The target was the MOSC domain of mitochondrial amidoxime-reducing component 1 from Xenopus laevis.

Target sequence: YRLVHFEADVMRPRQSKKKEKLFRDKDVIAYPDASPIMLLSETSMEALNSRLEQPVSLANFRPCIVASGCEAFAEDDWDDVRLGATRLKRVMACGRCVLTTVNPNSGVITRKEPLDTLRTFRQSDSSLKEVYKNAPLFGQYYGVEQTGIIRVGDPVYRV

Starting minibinder: QYFVARYFPDLPDPADYEYIIEKVTPEEVSSAIDDVESADEVYILVIRFKKTKRIRIYVVYKRDGVWYVNEYYRNN

The two are predicted to dock like this:
Amino acid sequence: YRLVHFEADVMRPRQSKKKEKLFRDKDVIAYPDASPIMLLSETSMEALNSRLEQPVSLANFRPCIVASGCEAFAEDDWDDVRLGATRLKRVMACGRCVLTTVNPNSGVITRKEPLDTLRTFRQSDSSLKEVYKNAPLFGQYYGVEQTGIIRVGDPVYRV
Amino acid sequence: QYFVARYFPDLPDPADYEYIIEKVTPEEVSSAIDDVESADEVYILVIRFKKTKRIRIYVVYKRDGVWYVNEYYRNN
Repeated sequence: YRLVHFEADVMRPRQSKKKEKLFRDKDVIAYPDASPIMLLSETSMEALNSRLEQPVSLANFRPCIVASGCEAFAEDDWDDVRLGATRLKRVMACGRCVLTTVNPNSGVITRKEPLDTLRTFRQSDSSLKEVYKNAPLFGQYYGVEQTGIIRVGDPVYRV
Repeated sequence: QYFVARYFPDLPDPADYEYIIEKVTPEEVSSAIDDVESADEVYILVIRFKKTKRIRIYVVYKRDGVWYVNEYYRNN
């Protein structure tokens, strides 16, 4: 199995440390047969946290890739994305459930935030209710179209 | 409780981890787990390792008398 290095639960083991002369510590290899890759923007996190009494972390949502420099929720409109030689094709928006309310440090399950707040402004269109039902949308799933090396700080291109 | 002991027999000494189990409805997790929609009972199981502070999140569900486990999250 292969891991994409941006989030601990899907990240490649730190074997790249022995490859530092060839790759930076955050270098990862994206493979076509890997699980779907979750992308979220920093500005979308900031927009959510501005609506919360208690801010939450990226770990609540488990993104594989975090993009910066866009407007909040801009990734809703992104189709294909390129990072160097790596090409990603959008699969679908990520529907969020009670699992997002698990504190990634303590393991406490609140069943409320950040989910309740997301439900107030991130509902799917009526045409998609059969797929998503009441699950609010936050983040986008991508499949690997073409493998490559991804480094933290690399530019993200819409294709 | 006994489900954790029987399903995860290779867990370290019980003093080295703690867990939280919460019963939920199928609808509460169906956006993440497709198979759960027809389940009779659904639980979220969080295992937290005391020394490393790592967590694992599982969805555990019973369907037609059979228990299933889906690994939702781990931070290694």

All structures and changes in binding were computational predictions, and none was checked by experiment.

## Variant 1

We begin with E28W, Y72I and N76L. In the binder's second helix, E28 lay against target V98, hydrogen-bonded to it backbone to backbone, and formed a salt bridge with target R111. Y72, on strand 4, touched target R62 and L99, while loop residue N76 had no lasting partner.

The variant ranked worse, so the starting design remained the incumbent. It could not be placed reliably on the target. Losing a charge pair or an aromatic contact may have hurt, but the effects could not be separated.

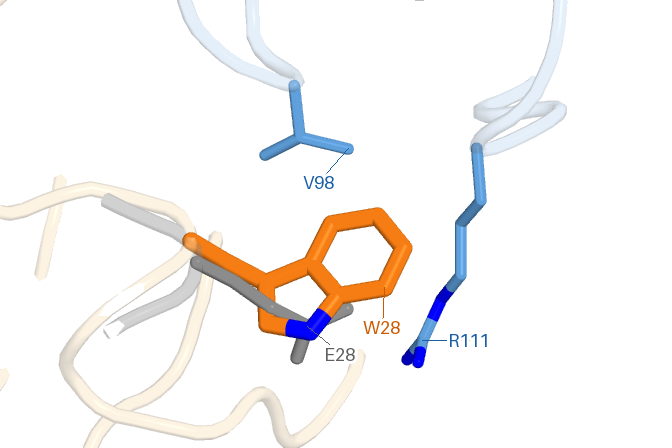
E28W with target V98 and R111, the old binder overlaid on the new pose: old side chain gray, new one orange, target residues blue. Throughout, dashed lines are the polar contacts of just the one model drawn; a bond that most other predictions lack is treated as absent in the text.

## Variant 2

Next came S31D, Y73I and R74I. S31, in helix 2, grazed target G95, R96, C97 and A135. On strand 4, Y73 rested against target R62, and R74 brushed target D9.

This set ranked slightly worse and was dropped. Its binding geometry was uncertain, though isoleucine may have been a poor substitute for a flat ring lying against arginine.

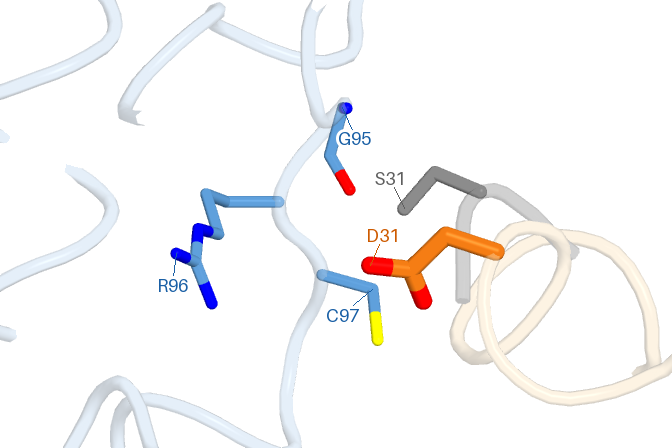
S31D with target G95, R96 and C97, the old binder overlaid on the new pose.

## Variant 3

Now consider positions with no persistent target contact: D10E and D34P in loops, and S30Y in helix 2.

Together they ranked better and gave a new incumbent. The binder shifted, with Y30 skimming target V131 and P34 skimming target R12, while binder I20 lost its packing against target V108. Such light contacts explained little. Proline may have stiffened its loop, but no mutation was tested alone.

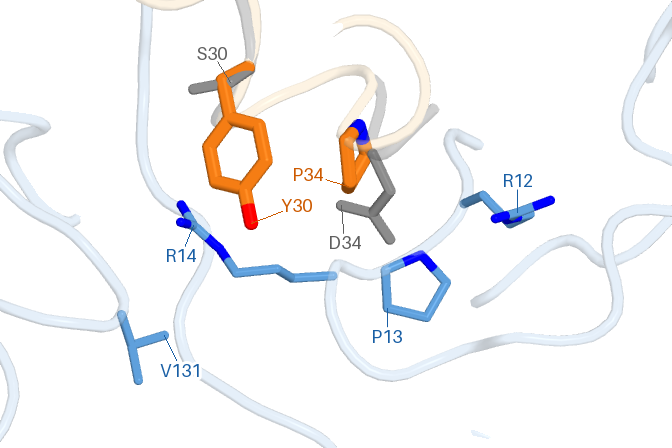
D34P and S30Y with target R12, P13, R14 and V131, the old binder overlaid on the new pose.

## Variant 4

Y30A and Y72F changed two binder tyrosines. Y30 only brushed target V131, whereas Y72 lay against target R62 and L99 and hydrogen-bonded to R62 through its backbone.

The pair ranked worse, and both tyrosines stayed. A30 made no regular contact. F72 kept the packing and added target R12, to which its backbone hydrogen bond moved. Perhaps the hydroxyl had helped orient the strand, although the alanine could also have contributed.

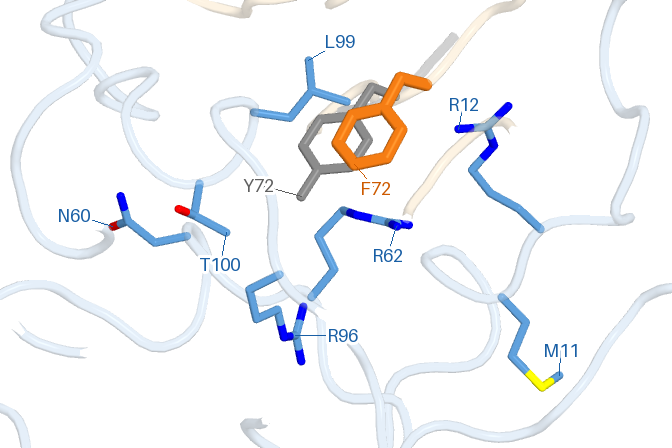
Y72F with target residues including R12, R62 and L99.

## Variant 5

V66L and Y68W enlarged two side chains on strand 4. V66 had no consistent partner, and Y68 just reached target K19.

The ranking hardly moved, and the incumbent stood. W68 settled against target L22 and R24, L66 grazed target K21, and binder R6 gained a salt bridge with target E20. However, binder Y72 stopped packing against target R62, so gains and losses may have cancelled.

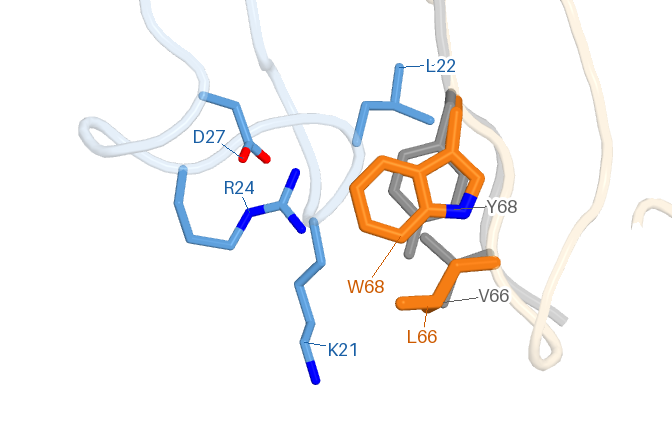
Y68W and V66L with target K21, L22, R24 and D27, the old binder overlaid on the new pose.

## Variant 6

Here the mutations were I21R on strand 1, E37D in a loop and N70Q on strand 4. Of the old residues, only E37 reached the target, faintly, at K133.

This variant ranked better, and all three were carried forward. R21 and D37 had no stable partners, Q70 brushed target R14, and binder E22 now leaned on target I109. The benefit may have come indirectly, through how the binder sat.

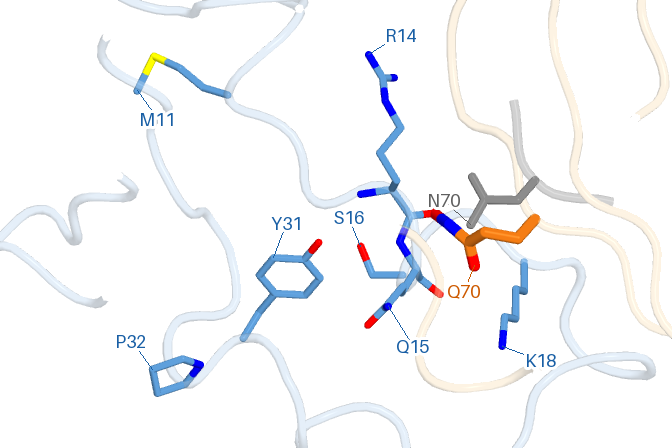
N70Q with target residues including R14, Y31 and P32.

## Variant 7

Y2D and A5Q altered helix 1 positions that did not engage the target, while K53G removed a strand 3 side chain at a glancing contact with target N105.

The result was about level, so none was kept. D2 and A5 remained unengaged, and G53 still grazed N105, suggesting that the lysine side chain added little. Elsewhere, helix 1 gained contacts with target K21 and L22, while binder S31 lost its hold on target G95.

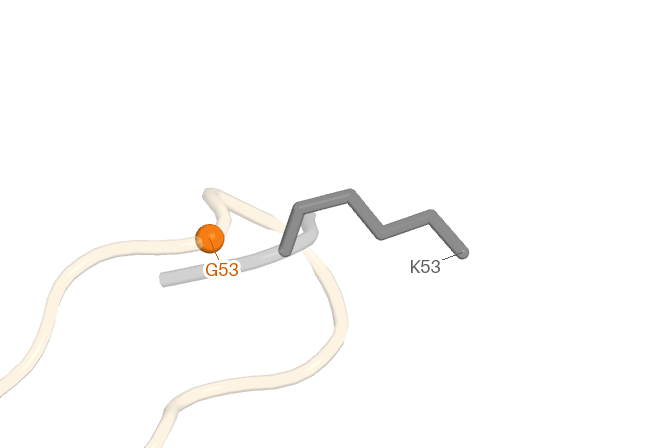
K53G, with no target residue near enough to draw.

## Variant 8

Back on strand 4, V69R was paired with Y73I. V69 lightly touched target L22, and Y73 lay against target R62.

This combination ranked far worse and was discarded. No dependable pose emerged to explain why. Y73I had now appeared in two losing variants, hinting that the ring mattered, but their very different penalties suggested that the accompanying changes mattered too.

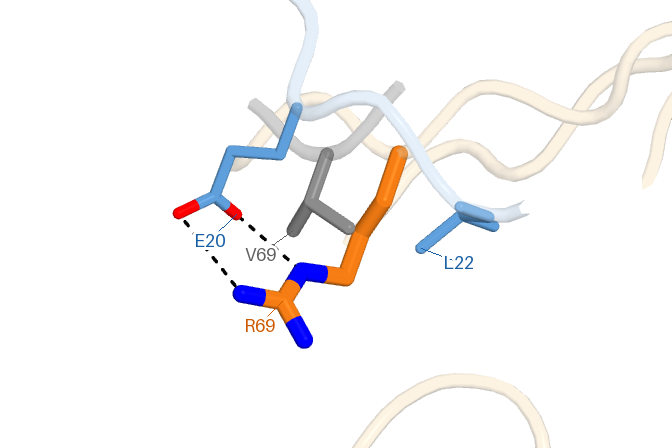
V69R with target E20 and L22.

## Variant 9

E22W came with D35H. On strand 1, E22 rested against target I109 and formed a salt bridge with target R111; loop residue D35 had no regular partner.

The variant ranked worse, leaving the incumbent in place. W22 still met I109, but a neutral ring could not supply the salt bridge. Binder I44 and V46 also lost their packing against target I109. Those losses plausibly outweighed new contacts elsewhere, though D35H could not be excluded.

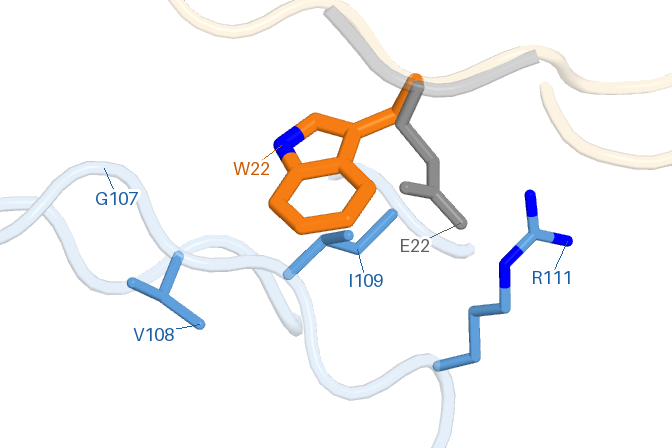
E22W with target G107, V108, I109 and R111.

## Variant 10

E22I replaced the same glutamate, the partner of target I109 and R111. Alongside it, V29F enlarged a helix 2 residue that sat against target L99.

These ranked far worse and were not retained. I22 kept the contact with I109, and F29 reached target C97 as well as L99. But the salt bridge disappeared again, binder S31 came away from target G95, and binder I44 from target I109. The missing charge was a likely factor, and the bulkier phenylalanine may have displaced the helix.

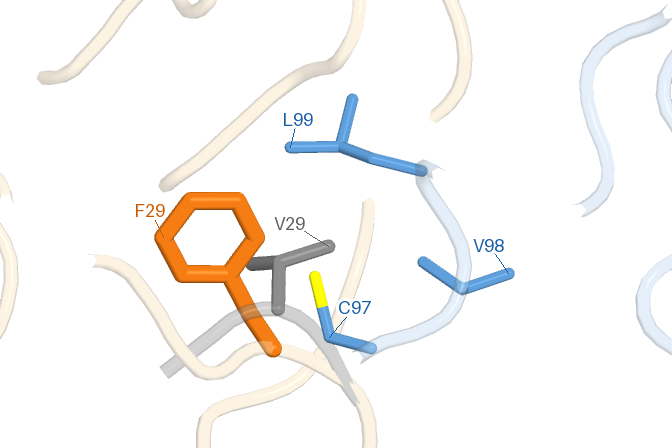
V29F with target C97, V98 and L99.

## Variant 11

I20T put a smaller, polar residue on strand 1, where isoleucine had skimmed target G107, V108 and I109. S38G changed a loop residue with no sustained target contact.

The pair ranked better and became the incumbent. T20 grazed only I109, and G38 remained unengaged. Binder Y73 gained packing against target P104, while binder R48 let go of target N105 and S106. Aromatic rings pack well against proline, so the adjusted fit may have helped, whichever mutation produced it.

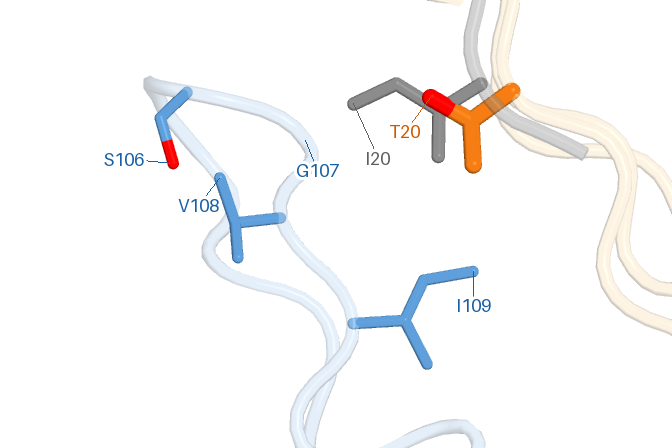
I20T with target S106, G107, V108 and I109.

## Variant 12

Then came D35Y, I55V and N76H. I55, on strand 3, lay against target P104 and G107. In the loops, D35 had no fixed partner and N76 brushed target D9.

The ranking was essentially unchanged, as was the incumbent. V55 kept its contacts and added target N105, Y35 engaged target P32 and D33, and H76 hydrogen-bonded to target E7 and D9. Binder Y72 lost its backbone hydrogen bond to target R62. The new polar contacts may have gained little over hydrogen bonds to water.

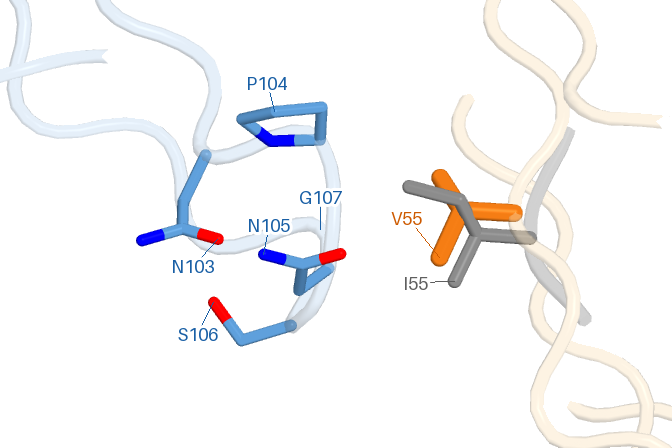
I55V with target N103, P104, N105, S106 and G107.

## Variant 13

Y30K and Q70E introduced charges into helix 2 and strand 4. Y30 grazed target V131, and Q70 by now had no lasting contact.

This variant ranked about the same and was set aside. Neither new residue found a regular partner, although binder N75 gained a hydrogen bond to the backbone of target P104. Both positions probably had enough access to water to tolerate a charge.

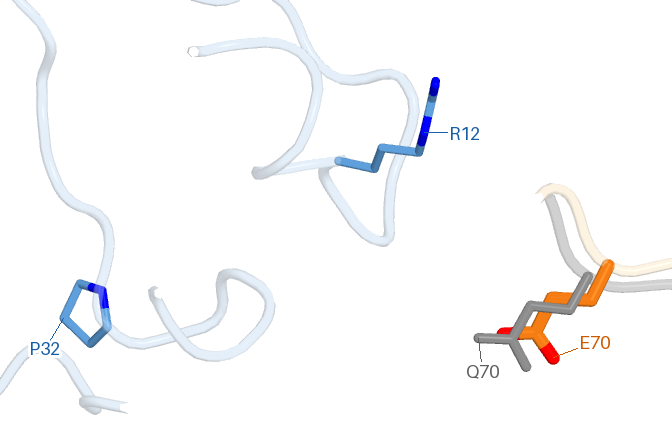
Q70E with target R12 and P32.

## Variant 14

Take R6I, I55S and V69R together. R6, in helix 1, rested on target F23, and I55 on target P104 and G107. V69 no longer made consistent contact.

The outcome was roughly a tie, so the incumbent held. I6 lost contact, while S55 stayed against target P104 and hydrogen-bonded to its backbone. R69 met target L22 and formed a salt bridge and a backbone hydrogen bond with target E20, possibly offsetting lost packing. Notice that V69R was tolerated here, with Y73 present, though the background also differed from that of variant 8.

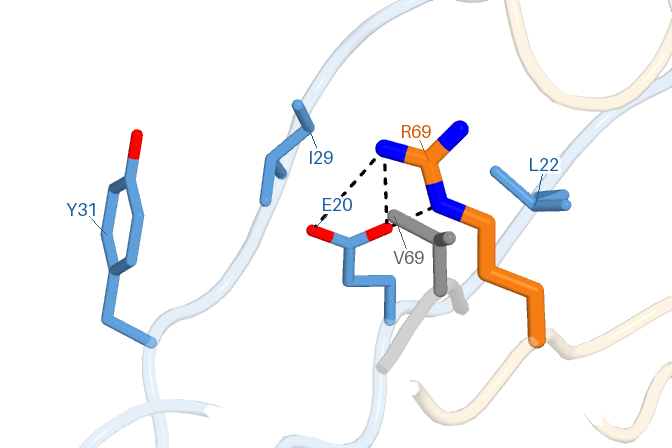
V69R with target E20, L22, I29 and Y31.

## Variant 15

Y30Q and Q70K revisited the tyrosine that skimmed target V131 and the unpartnered glutamine on strand 4.

They ranked about level with the incumbent and were not adopted. Q30 had no persistent contact. K70 lay against target P32 and hydrogen-bonded to target S35 and the backbone of target D33, and binder Y2 gained packing too. The contacts did not explain why these additions brought no advantage.

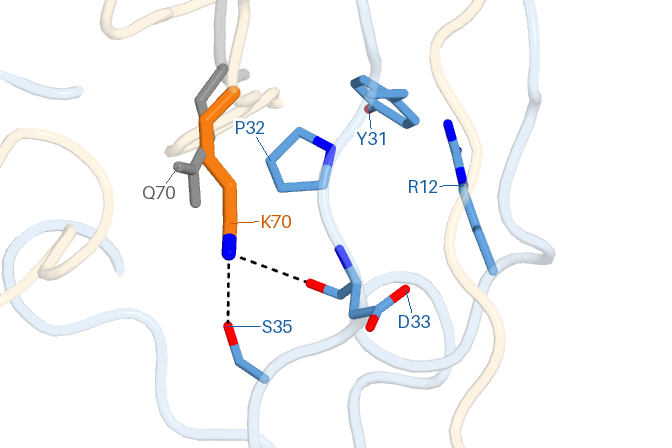
Q70K with target R12, Y31, P32, D33 and S35.

## What the predictions favored

The best design overall was variant 11: QYFVARYFPELPDPADYEYTREKVTPEEVYSAIPDVDGADEVYILVIRFKKTKRIRIYVVYKRDGVWYVQEYYRNN

It carried D10E, I20T, I21R, S30Y, D34P, E37D, S38G and N70Q, and ranked far better than the start, with moderate confidence in its predicted interface.

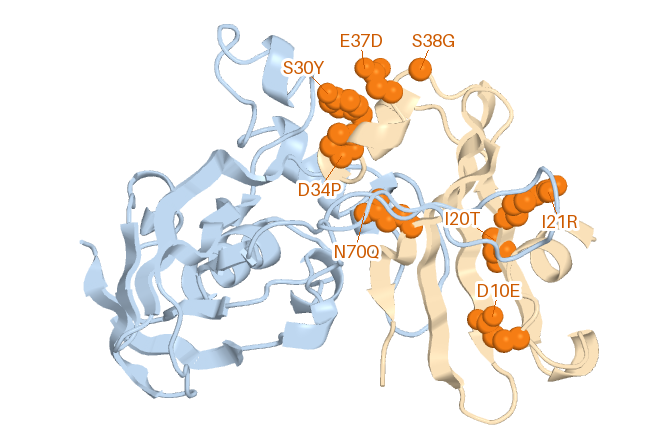
The final complex, with the target pale blue, the binder pale orange and side chains that differ from the start as orange spheres.

The retained mutations touched the target lightly at most, and arrived in groups, so none earned individual credit. The modelled interface rested on residues present from the outset. Binder V29, I44 and V59 covered target L99, while binder I44, V46, I55 and I57 lined the target loop from V102 to I109. Binder E22 and E28 paired with target R111, and binder Y72 and Y73 lay against target R62, also reaching L99 and P104 respectively. The binder's small, polar S31 hydrogen-bonded to the backbone of target G95.

The predictions thus favored a binder with aliphatic side chains over the target's hydrophobic patch, acidic residues at 22 and 28, and tyrosines at 72 and 73, with more freedom at 30, 55 and 70. Extra contacts around the rim often brought no predicted gain in binding. Although no mutation was isolated, the predictions disfavored combinations that enlarged V29, swapped the glutamates facing target R111 for hydrophobic residues, or replaced either tyrosine beside target R62.